PPM-type phosphatases hold their catalytic metal ions with a cluster of acidic side chains, and that shapes the problem here. A binder for this site must place something positive or polar near the acids while covering the greasy patches and glycine-rich loops around them. The target is a bacterial PPM-type phosphatase domain-containing protein, and the binder is a nanobody that reaches it with all three of its CDR loops. Every structure and every change in binding below comes from a computer model; nothing was measured in a lab. Residues are numbered sequentially along each chain.

Target sequence: MKDFKIVWSARSECGPNRKKNEDTIFPAISGSSKPPFKAAVCDGLGGHVNGDVASKIAADTLLEEITDLNQIITEANKNILEYQDKNPSSLGMGTTMTAISIDSDALMKIGHVGDSRCYVLSDRNLIKVTEDQNVPGYQNVLKQALGSNEKLNIQEVDFQLQIGDVVFLCSDGLYNEVGEEYIKKKMQDGISADTFVSEVLLLNPKDNVSAIVINVV

Starting nanobody, the first parent sequence: QVQLVESGGGSVQAGGSLRLSCAASGTTDNIFLVGWFRQAPGKEREGVAALSIFSGSTYYADSVKGRFTVSLDNAKNTVYLQMNSLKPEDTALYYCAAREYFIRSDNVAEAYNYWGQGTQVTVSA

This is the structural model for those sequences.
């Protein structure tokens, strides 16, 4: 189907147990548009040196006219490293980046570094399309993130969407509080990111909470 | 697995200089940041300097800026801390530490994955 639109909701909150929201999402506000469409969740690596600066730099690369997600993530990494060179107190800052694009044929491309997640609800089945890049057995430890090395192991995935599919991007502050069955049910029920984040906040989450819910309509 | 061994500590009079070494062994290919920390008696451990292995960028705490220099010798897998114009308040046990992974923590020292056992620096008035 060629005539479709993207309707999305987006919300990012500090949560009750952090002093600062180091997550950055793009788009930052809810809306609708025709394709092409881009989105990302960037989880700044928490509580030490400028994680919020790192996640903001990463998310801001989606404003550039680059369409290839590998190039976007590589440019984001370069921009973070250049910021560290100019701002020594930020040395060691980093961020995850889970980014998607949707073209006019509803082909979704995913570029992924870290442990934020992209899910797709399709035909009532929840599919986790990204793979977490944690050190096995250590949920709070990442094998890589933007800001450490010029070269990244970027996971790249293609996913053909159909009308009625829901794409869900979230940071670990959401999925550590609720399980995949909860996520599946809420996406089947048509939850907005605003409502979903509100429900998670009632669970007294330990981390920043970010979500983007993307409907193909 | 990474092992870090500090050396070069000792006693010096105020105004003097010392060079500390941090020799790294094991699987060091993914180390991206090395930091120097110090702990004076009865005080909390504090960061004094850091070096990005990738970019060569350096950070210094305000208390040592202009007096301490961190550098890398890739051929020897060794990071150095050159300490000039030493003051009695620089007296501490000095540790090197390395980061291979990102750890989600509010504490700077907790972000470091590997630690040496420390080398003593004593600066007399």
């Amino acid at each position: 189907m060629k005539d479709f639109k993207i309707v999305w909701s987006a919300r990012s909150e500090c949560g009750p147990n952090r002093k600062k929201n180091e997550d950055t999402i793009f788009p930052a506000i809810s809306g609708s548009s025709k394709p092409p469409f881009k989105a990302a969740v960037c989880d700044g690596l928490g509580g030490h040196v400028n994680g919020d600066v790192a996640s903001k730099i990463a998310a801001d690369t989606l404003l550039e006219e680059i369409t290839d997600l590998n190039q976007i993530i590589t440019e984001a990494n370069k921009n973070i490293l250049e910021y560290q060179d100019k701002n020594p107190s930020s040395l060691g800052m980093g961020t995850t980046m889970t980014a998607i694009s949707i073209d006019s044929d509803a082909l979704m491309k995913i570029g992924h570094v870290g442990d934020s997640r992209c899910y797709v609800l399709s035909d009532r089945n929840l599919i986790k399309v990204t793979e977490d890049q944690n050190v096995p057995g250590y949920q709070n430890v990442l094998k890589q993130a933007l800001g450490s090395n010029e070269k990244l192991n970027i996971q790249e995935v293609d996913f053909q969407l159909q009308i009625g599919d829901v794409v869900f991007l979230c940071s670990d502050g959401l999925y550590n509080e609720v399980g995949e069955e909860y996520i599946k049910k809420k996406m089947q029920d048509g939850i907005s990111a605003d409502t979903f984040v509100s429900e998670v906040l009632l669970l007294n989450p330990k981390d920043n909470v970010s979500a983007i819910v993307i409907n193909v309509v | 697995q990474v092992q870090l061994v500090e050396s070069g500590g000792g006693s010096v009079q105020a105004g003097g200089s010392l060079r500390l070494s941090c020799a790294a062994s094991g699987t060091t290919d993914n180390i991206f940041l090395v930091g120097w920390f110090r702990q004076a008696p009865g005080k909390e451990r504090e960061g004094v300097a850091a070096l990005s292995i990738f970019s060569g960028s350096t950070y210094y705490a305000d208390s040592v800026k202009g007096r301490f220099t961190v550098s890398l010798d890739n051929a020897k897998n060794t990071v150095y801390l050159q300490m000039n114009s030493l003051k009695p308040e620089d007296t501490a046990l000095y540790y090197c530490a390395a980061r291979e992974y990102f750890i989600r923590s509010d504490n700077v020292a907790e972000a470091y994955n590997y630690w040496g056992q420390g080398t003593q620096v004593t600066v007399s008035a």

## S52→H

S52 sits in the binder's CDR2, where its small side chain packs against the target's L91. The substitution brings in a larger, polar ring.

Predicted consequence of S52→H: preserved binding. The parent sequence stays as it was. In the model, H52 keeps L91, adds S148 and hydrogen-bonds to the backbone of G147. These extra contacts bring no predicted gain, and the contacts alone don't say why.

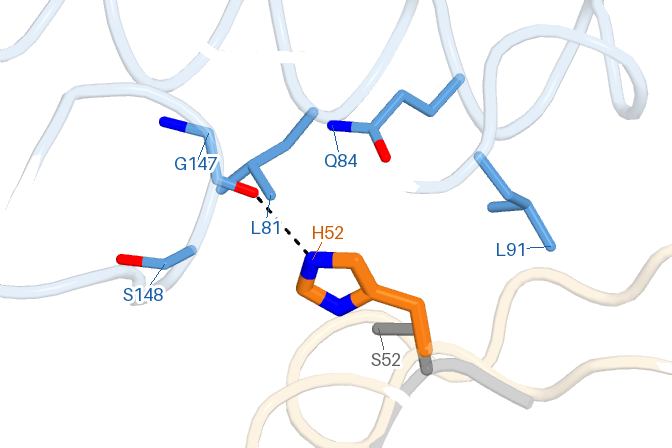
S52→H in close-up, with the old side chain in gray, the new one in orange and target residues, including L91, G147 and S148, in blue. These views use one predicted model apiece and draw its polar contacts as dashes; the text goes by what most predictions agree on, which may be fewer bonds.

## D106→Y

D106, in CDR3, makes only slight contact with the target's R18 and G47. The substitution trades a compact, negatively charged side chain for a bulky aromatic one.

Once D106→Y is made, the binder is predicted to grip the target far more loosely than the parent sequence does, so the parent is kept. The model finds no reliable placement for this mutant, which leaves no new contacts to read. Losing a negative charge near R18 may contribute, as may the added bulk.

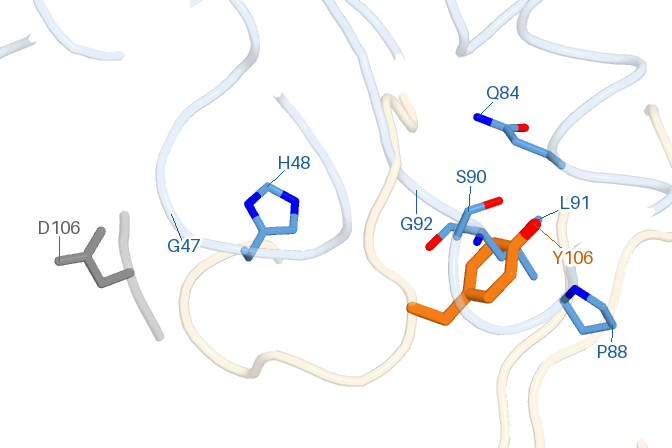
D106→Y laid onto the parent's pose, near the target's G47, H48 and L91.

## R99→A

R99 is another CDR3 residue. Its long side chain hydrogen-bonds to the backbone of the target's G92, and alanine cuts that side chain back to a single carbon.

The R99→A variant, set against the parent sequence, is predicted to be a weaker binder of the target. It is not carried forward. A99 has no lasting contact with the target, while S57 of the binder picks up packing on L91. The likely reason is the lost hydrogen bond, which alanine's side chain cannot make.

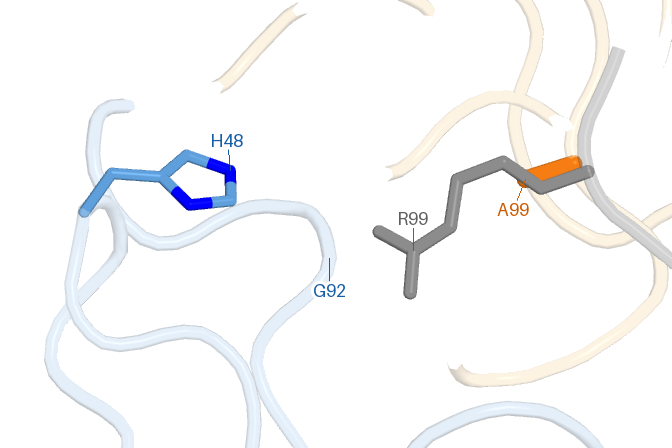
R99→A in close-up, beside the target's H48 and G92.

## Y59→F

Y59 lies in CDR2 and packs on the target's P88 and S89. Phenylalanine keeps the aromatic ring and drops only the hydroxyl.

Predicted consequence of Y59→F: preserved binding. The parent sequence is unchanged. F59 packs on the same two residues, which suggests that the ring matters here more than the hydroxyl does.

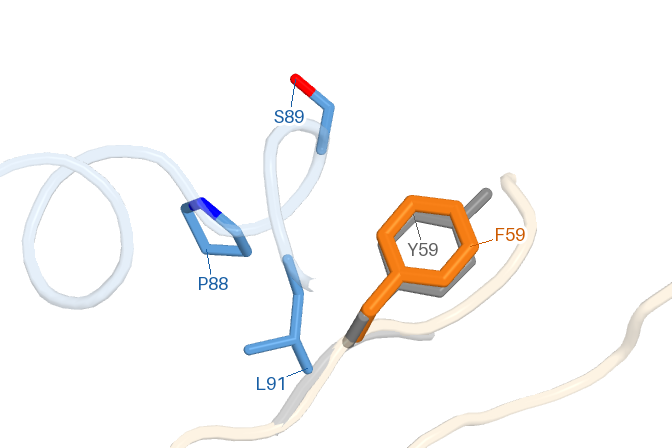
Y59→F in close-up, against the target's P88, S89 and L91.

## R104→H

R104 of CDR3 reaches into the acids. It forms salt bridges with the target's D43, D115 and D172, packs on L45 and N140, and shares a backbone-to-backbone hydrogen bond with N140. Histidine is shorter and carries at most a partial positive charge near neutral pH.

Once R104→H is made, the binder is predicted to grip the target about as tightly as the parent sequence does, and the parent stays in place. H104 hydrogen-bonds to D115 and D172, still packs on L45 and N140, and keeps the backbone bond. Contact with D43 is gone. Histidine's polarity probably lets it stand in for much of what arginine does.

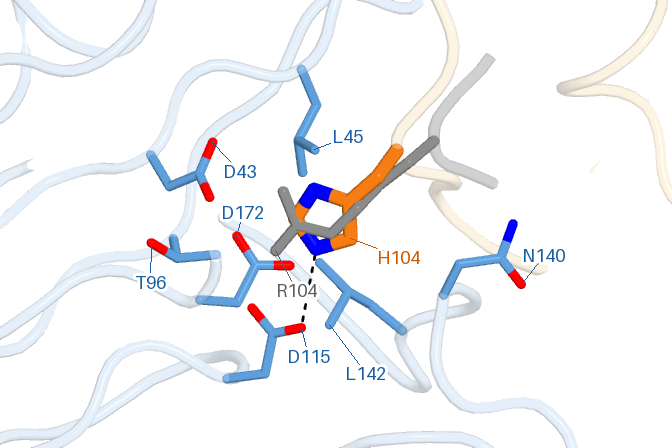
R104→H in close-up, among the target's D43, D115, N140 and D172.

## S105→Q

Next door in CDR3, S105 only grazes the target's G46 and G47. Glutamine is also polar and uncharged, but longer.

The S105→Q variant, set against the parent sequence, is predicted to be a weaker binder of the target, and it is set aside. Q105 grazes H48 and N140 as well as the two glycines. The contacts don't explain the loss; the extra length may simply fit poorly.

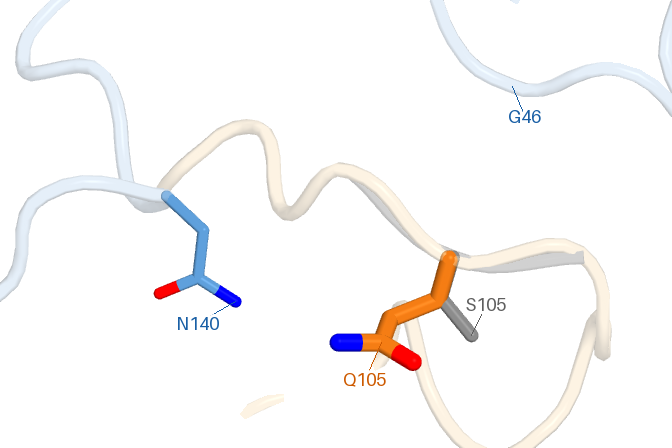
S105→Q in close-up, near the target's G46 and N140.

## F102→W

F102, in CDR3, packs on the target's L45, G94, A145 and S148, and its backbone hydrogen-bonds with that of L142. Tryptophan offers a larger aromatic surface.

Predicted consequence of F102→W: strengthened binding. This mutant becomes the new parent sequence. W102 keeps all the earlier contacts and adds G92, M93, Q144 and G147. The wider ring system probably covers more of this mixed surface.

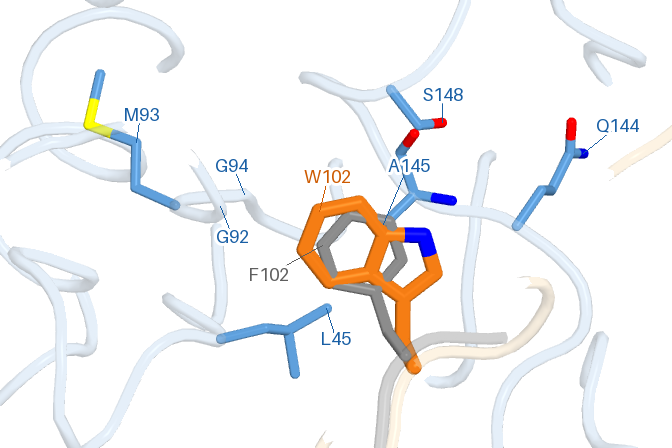
F102→W in close-up, surrounded by the target's L45, M93, G94, Q144 and A145.

## E100→D

E100 sits in CDR3, with only slight contact to the target's K143. Aspartate keeps the negative charge on a side chain one carbon shorter.

Once E100→D is made, the binder is predicted to grip the target far more loosely than the parent sequence does. The parent is retained. D100 still lightly touches K143, and the backbone of S105 even gains a hydrogen bond with that of G47. Nothing in these contacts accounts for so large a drop.

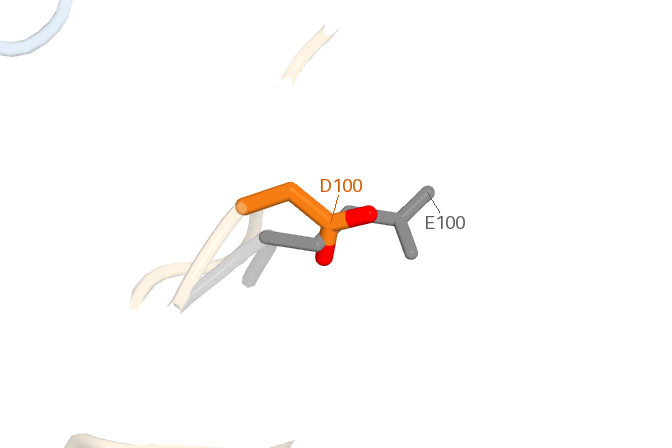
E100→D in close-up, with no target residue near enough to be drawn.

## N107→Y

N107, late in CDR3, makes slight contact with the target's H48. Tyrosine replaces a small polar side chain with a large aromatic one.

The N107→Y variant, set against the parent sequence, is predicted to be a much weaker binder of the target, and the parent remains. The model gives no trustworthy pose, so the new contacts are unknown. The added size is a plausible cause.

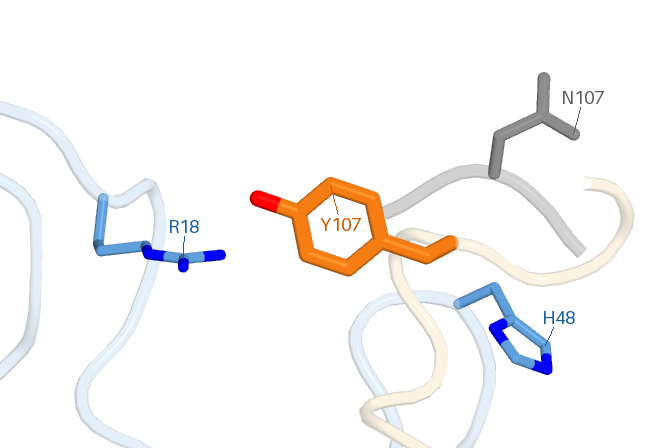
N107→Y laid onto the parent's pose, near the target's R18 and H48.

## E100→P

The same E100, lightly touching K143, now gives way to proline, which has no charge and a more restricted backbone.

Predicted consequence of E100→P: greatly weakened binding. The mutant is dropped. No dependable pose emerges to show what P100 would touch. Proline's rigidity may disturb the loop, but aspartate failed here too with its charge intact, so the cause stays open.

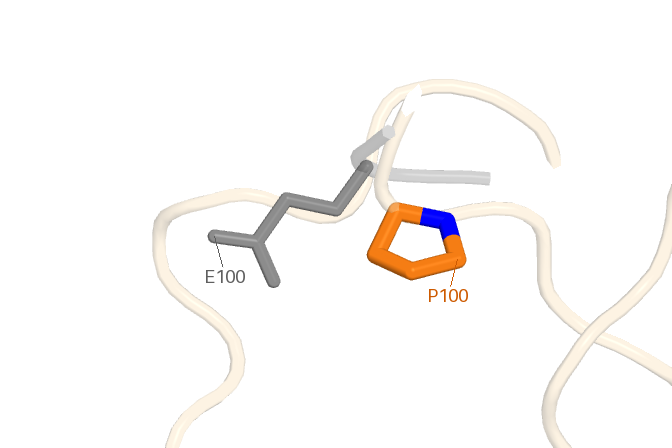
E100→P in close-up, with no target residue near enough to be drawn.

## W102→I

W102 packs on eight target residues, from L45 and M93 to Q144 and S148, and holds the backbone bond with L142. Isoleucine is greasy too, but much smaller and not aromatic.

Once W102→I is made, the binder is predicted to grip the target far more loosely than the parent sequence does, so W102 stays. The model cannot settle on a pose for the mutant. The likely reason is the loss of broad aromatic surface.

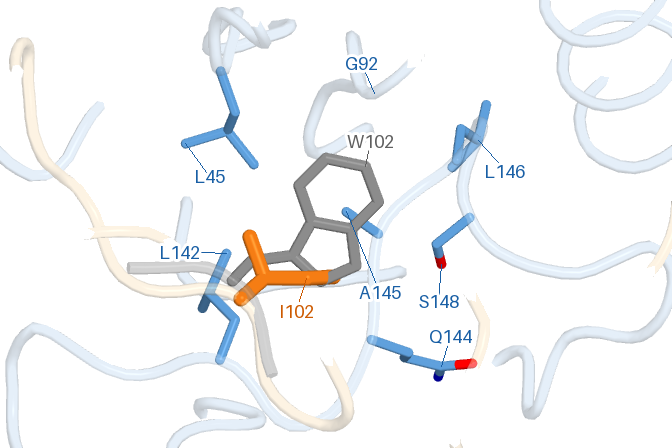
W102→I in close-up, by the target's L45, G92, Q144, A145 and S148.

## L33→V

L33, in CDR1, packs on the target's L91. Valine is also hydrophobic, but one carbon smaller.

The L33→V variant, set against the parent sequence, is predicted to be a much weaker binder of the target. The parent keeps its leucine. With no reliable pose, the contacts of V33 can't be read; a less well-filled space beside L91 is one possibility.

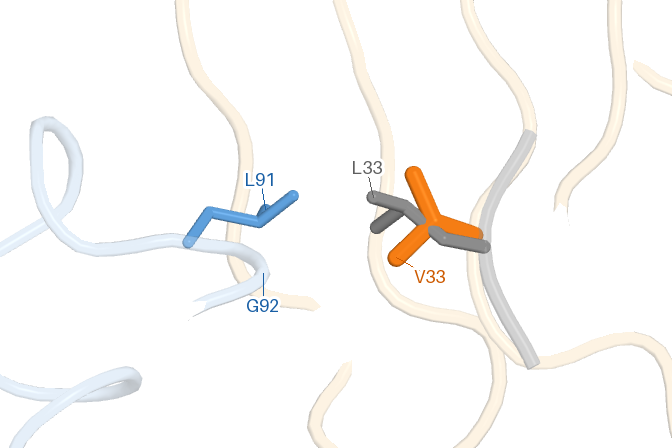
L33→V in close-up, facing the target's L91 and G92.

## F54→R

F54 is in CDR2 and, in the current parent, packs on the target's N149. The substitution swaps a greasy ring for a long, positively charged side chain in a neighborhood that includes D85 and E150.

Predicted consequence of F54→R: greatly strengthened binding. This mutant is the new parent sequence. R54 forms a salt bridge with D85, hydrogen-bonds to the backbone of L81, and packs on L81 and E150. Y59 loses its contact with L91. Pairing a positive charge with D85 is the likely source of the gain.

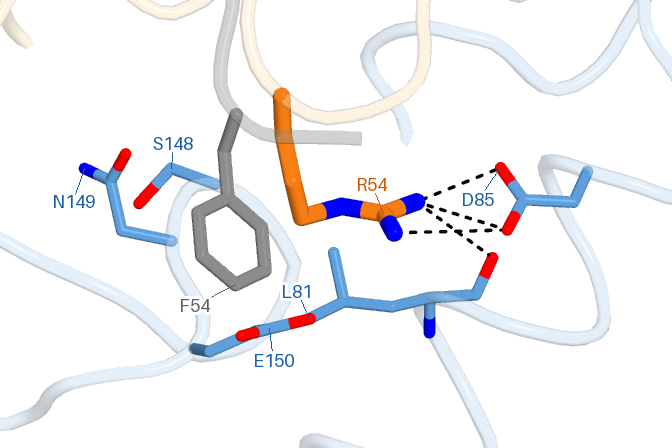
F54→R in close-up, among the target's L81, D85, N149 and E150.

## L33→V, on the new parent

The CDR1 substitution returns, now with R54 in place. L33 still packs on L91.

Once L33→V is made, the binder is predicted to grip the target far more loosely than the parent sequence does, and the mutant is not kept. This time there are contacts to read. V33 still packs on L91, and S52, R99 and W102 each gain a contact, but S57 loses its hydrogen bond to D85. That loss may contribute, though it hardly seems enough to explain the size of the drop.

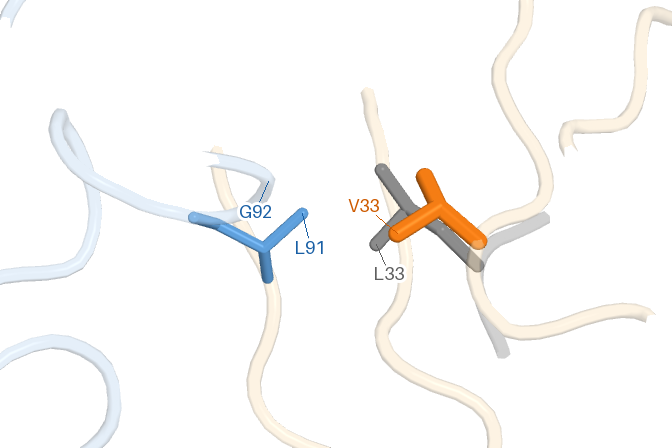
L33→V in close-up on the R54-containing parent, facing the target's L91 and G92.

## R104→Y

R104 still bridges D43, D115 and D172 and packs on L45. Tyrosine can hydrogen-bond, but it carries no positive charge.

The R104→Y variant, set against the parent sequence, is predicted to be a weaker binder of the target, so arginine stays. Y104 hydrogen-bonds to D115, packs on L45, D115, N140 and L142, and forms a backbone bond with N140. It gains packing but loses the salt bridges, which probably matter more among these acids.

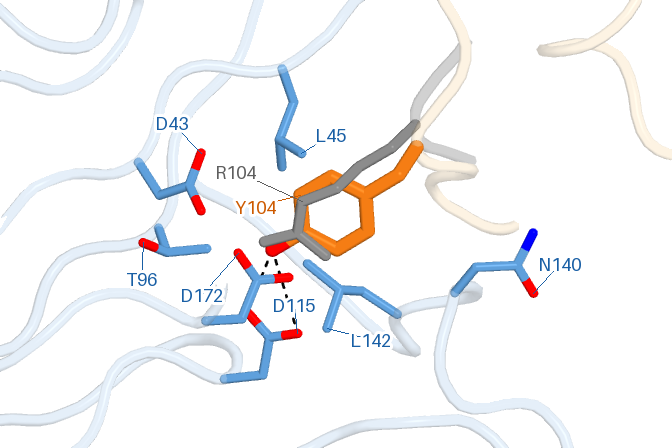
R104→Y in close-up, among the target's D43, D115, N140 and D172.

## What this target wants from a binder

The best design overall carries two substitutions, F102→W and F54→R, and is predicted to bind far more strongly than the starting nanobody.

Final sequence: QVQLVESGGGSVQAGGSLRLSCAASGTTDNIFLVGWFRQAPGKEREGVAALSIRSGSTYYADSVKGRFTVSLDNAKNTVYLQMNSLKPEDTALYYCAAREYWIRSDNVAEAYNYWGQGTQVTVSA

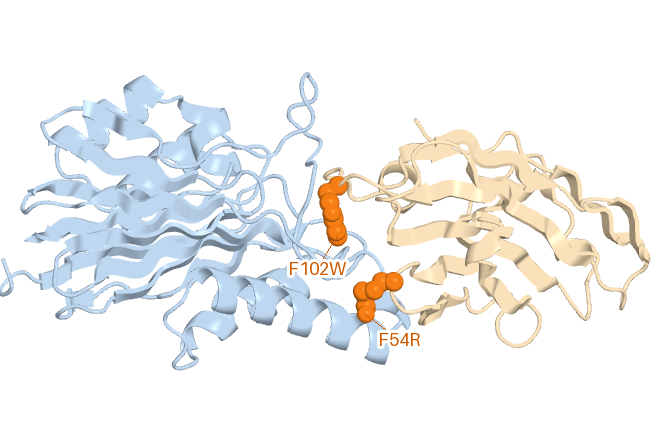
The whole final complex, with the target in pale blue, the binder in pale orange and the changed side chains, W102 and R54, as orange spheres.

The predictions favor matching each part of the site with its own chemistry. Position 102 wants a broad aromatic: tryptophan beats phenylalanine, and isoleucine does badly. Position 54 favors arginine, which can pair with the target's D85, though it was tried only with W102 already present.

Position 104 faces the acid cluster and suits arginine. Histidine matched it in the starting design but was not retested later, and uncharged tyrosine fell short. At position 99, arginine's reach to the backbone of G92 seems worth keeping. Position 59 needs an aromatic ring, with or without the hydroxyl, and position 52 accepts serine or histidine.

Position 33 should stay leucine, since valine was predicted to be much worse in two different parents. Position 100 should stay glutamate, although the contacts don't show why. Larger side chains are best avoided at 105, 106 and 107, where the one replacement tried at each was predicted to weaken binding. Slight contact with the target, in other words, does not mean a position is free to change.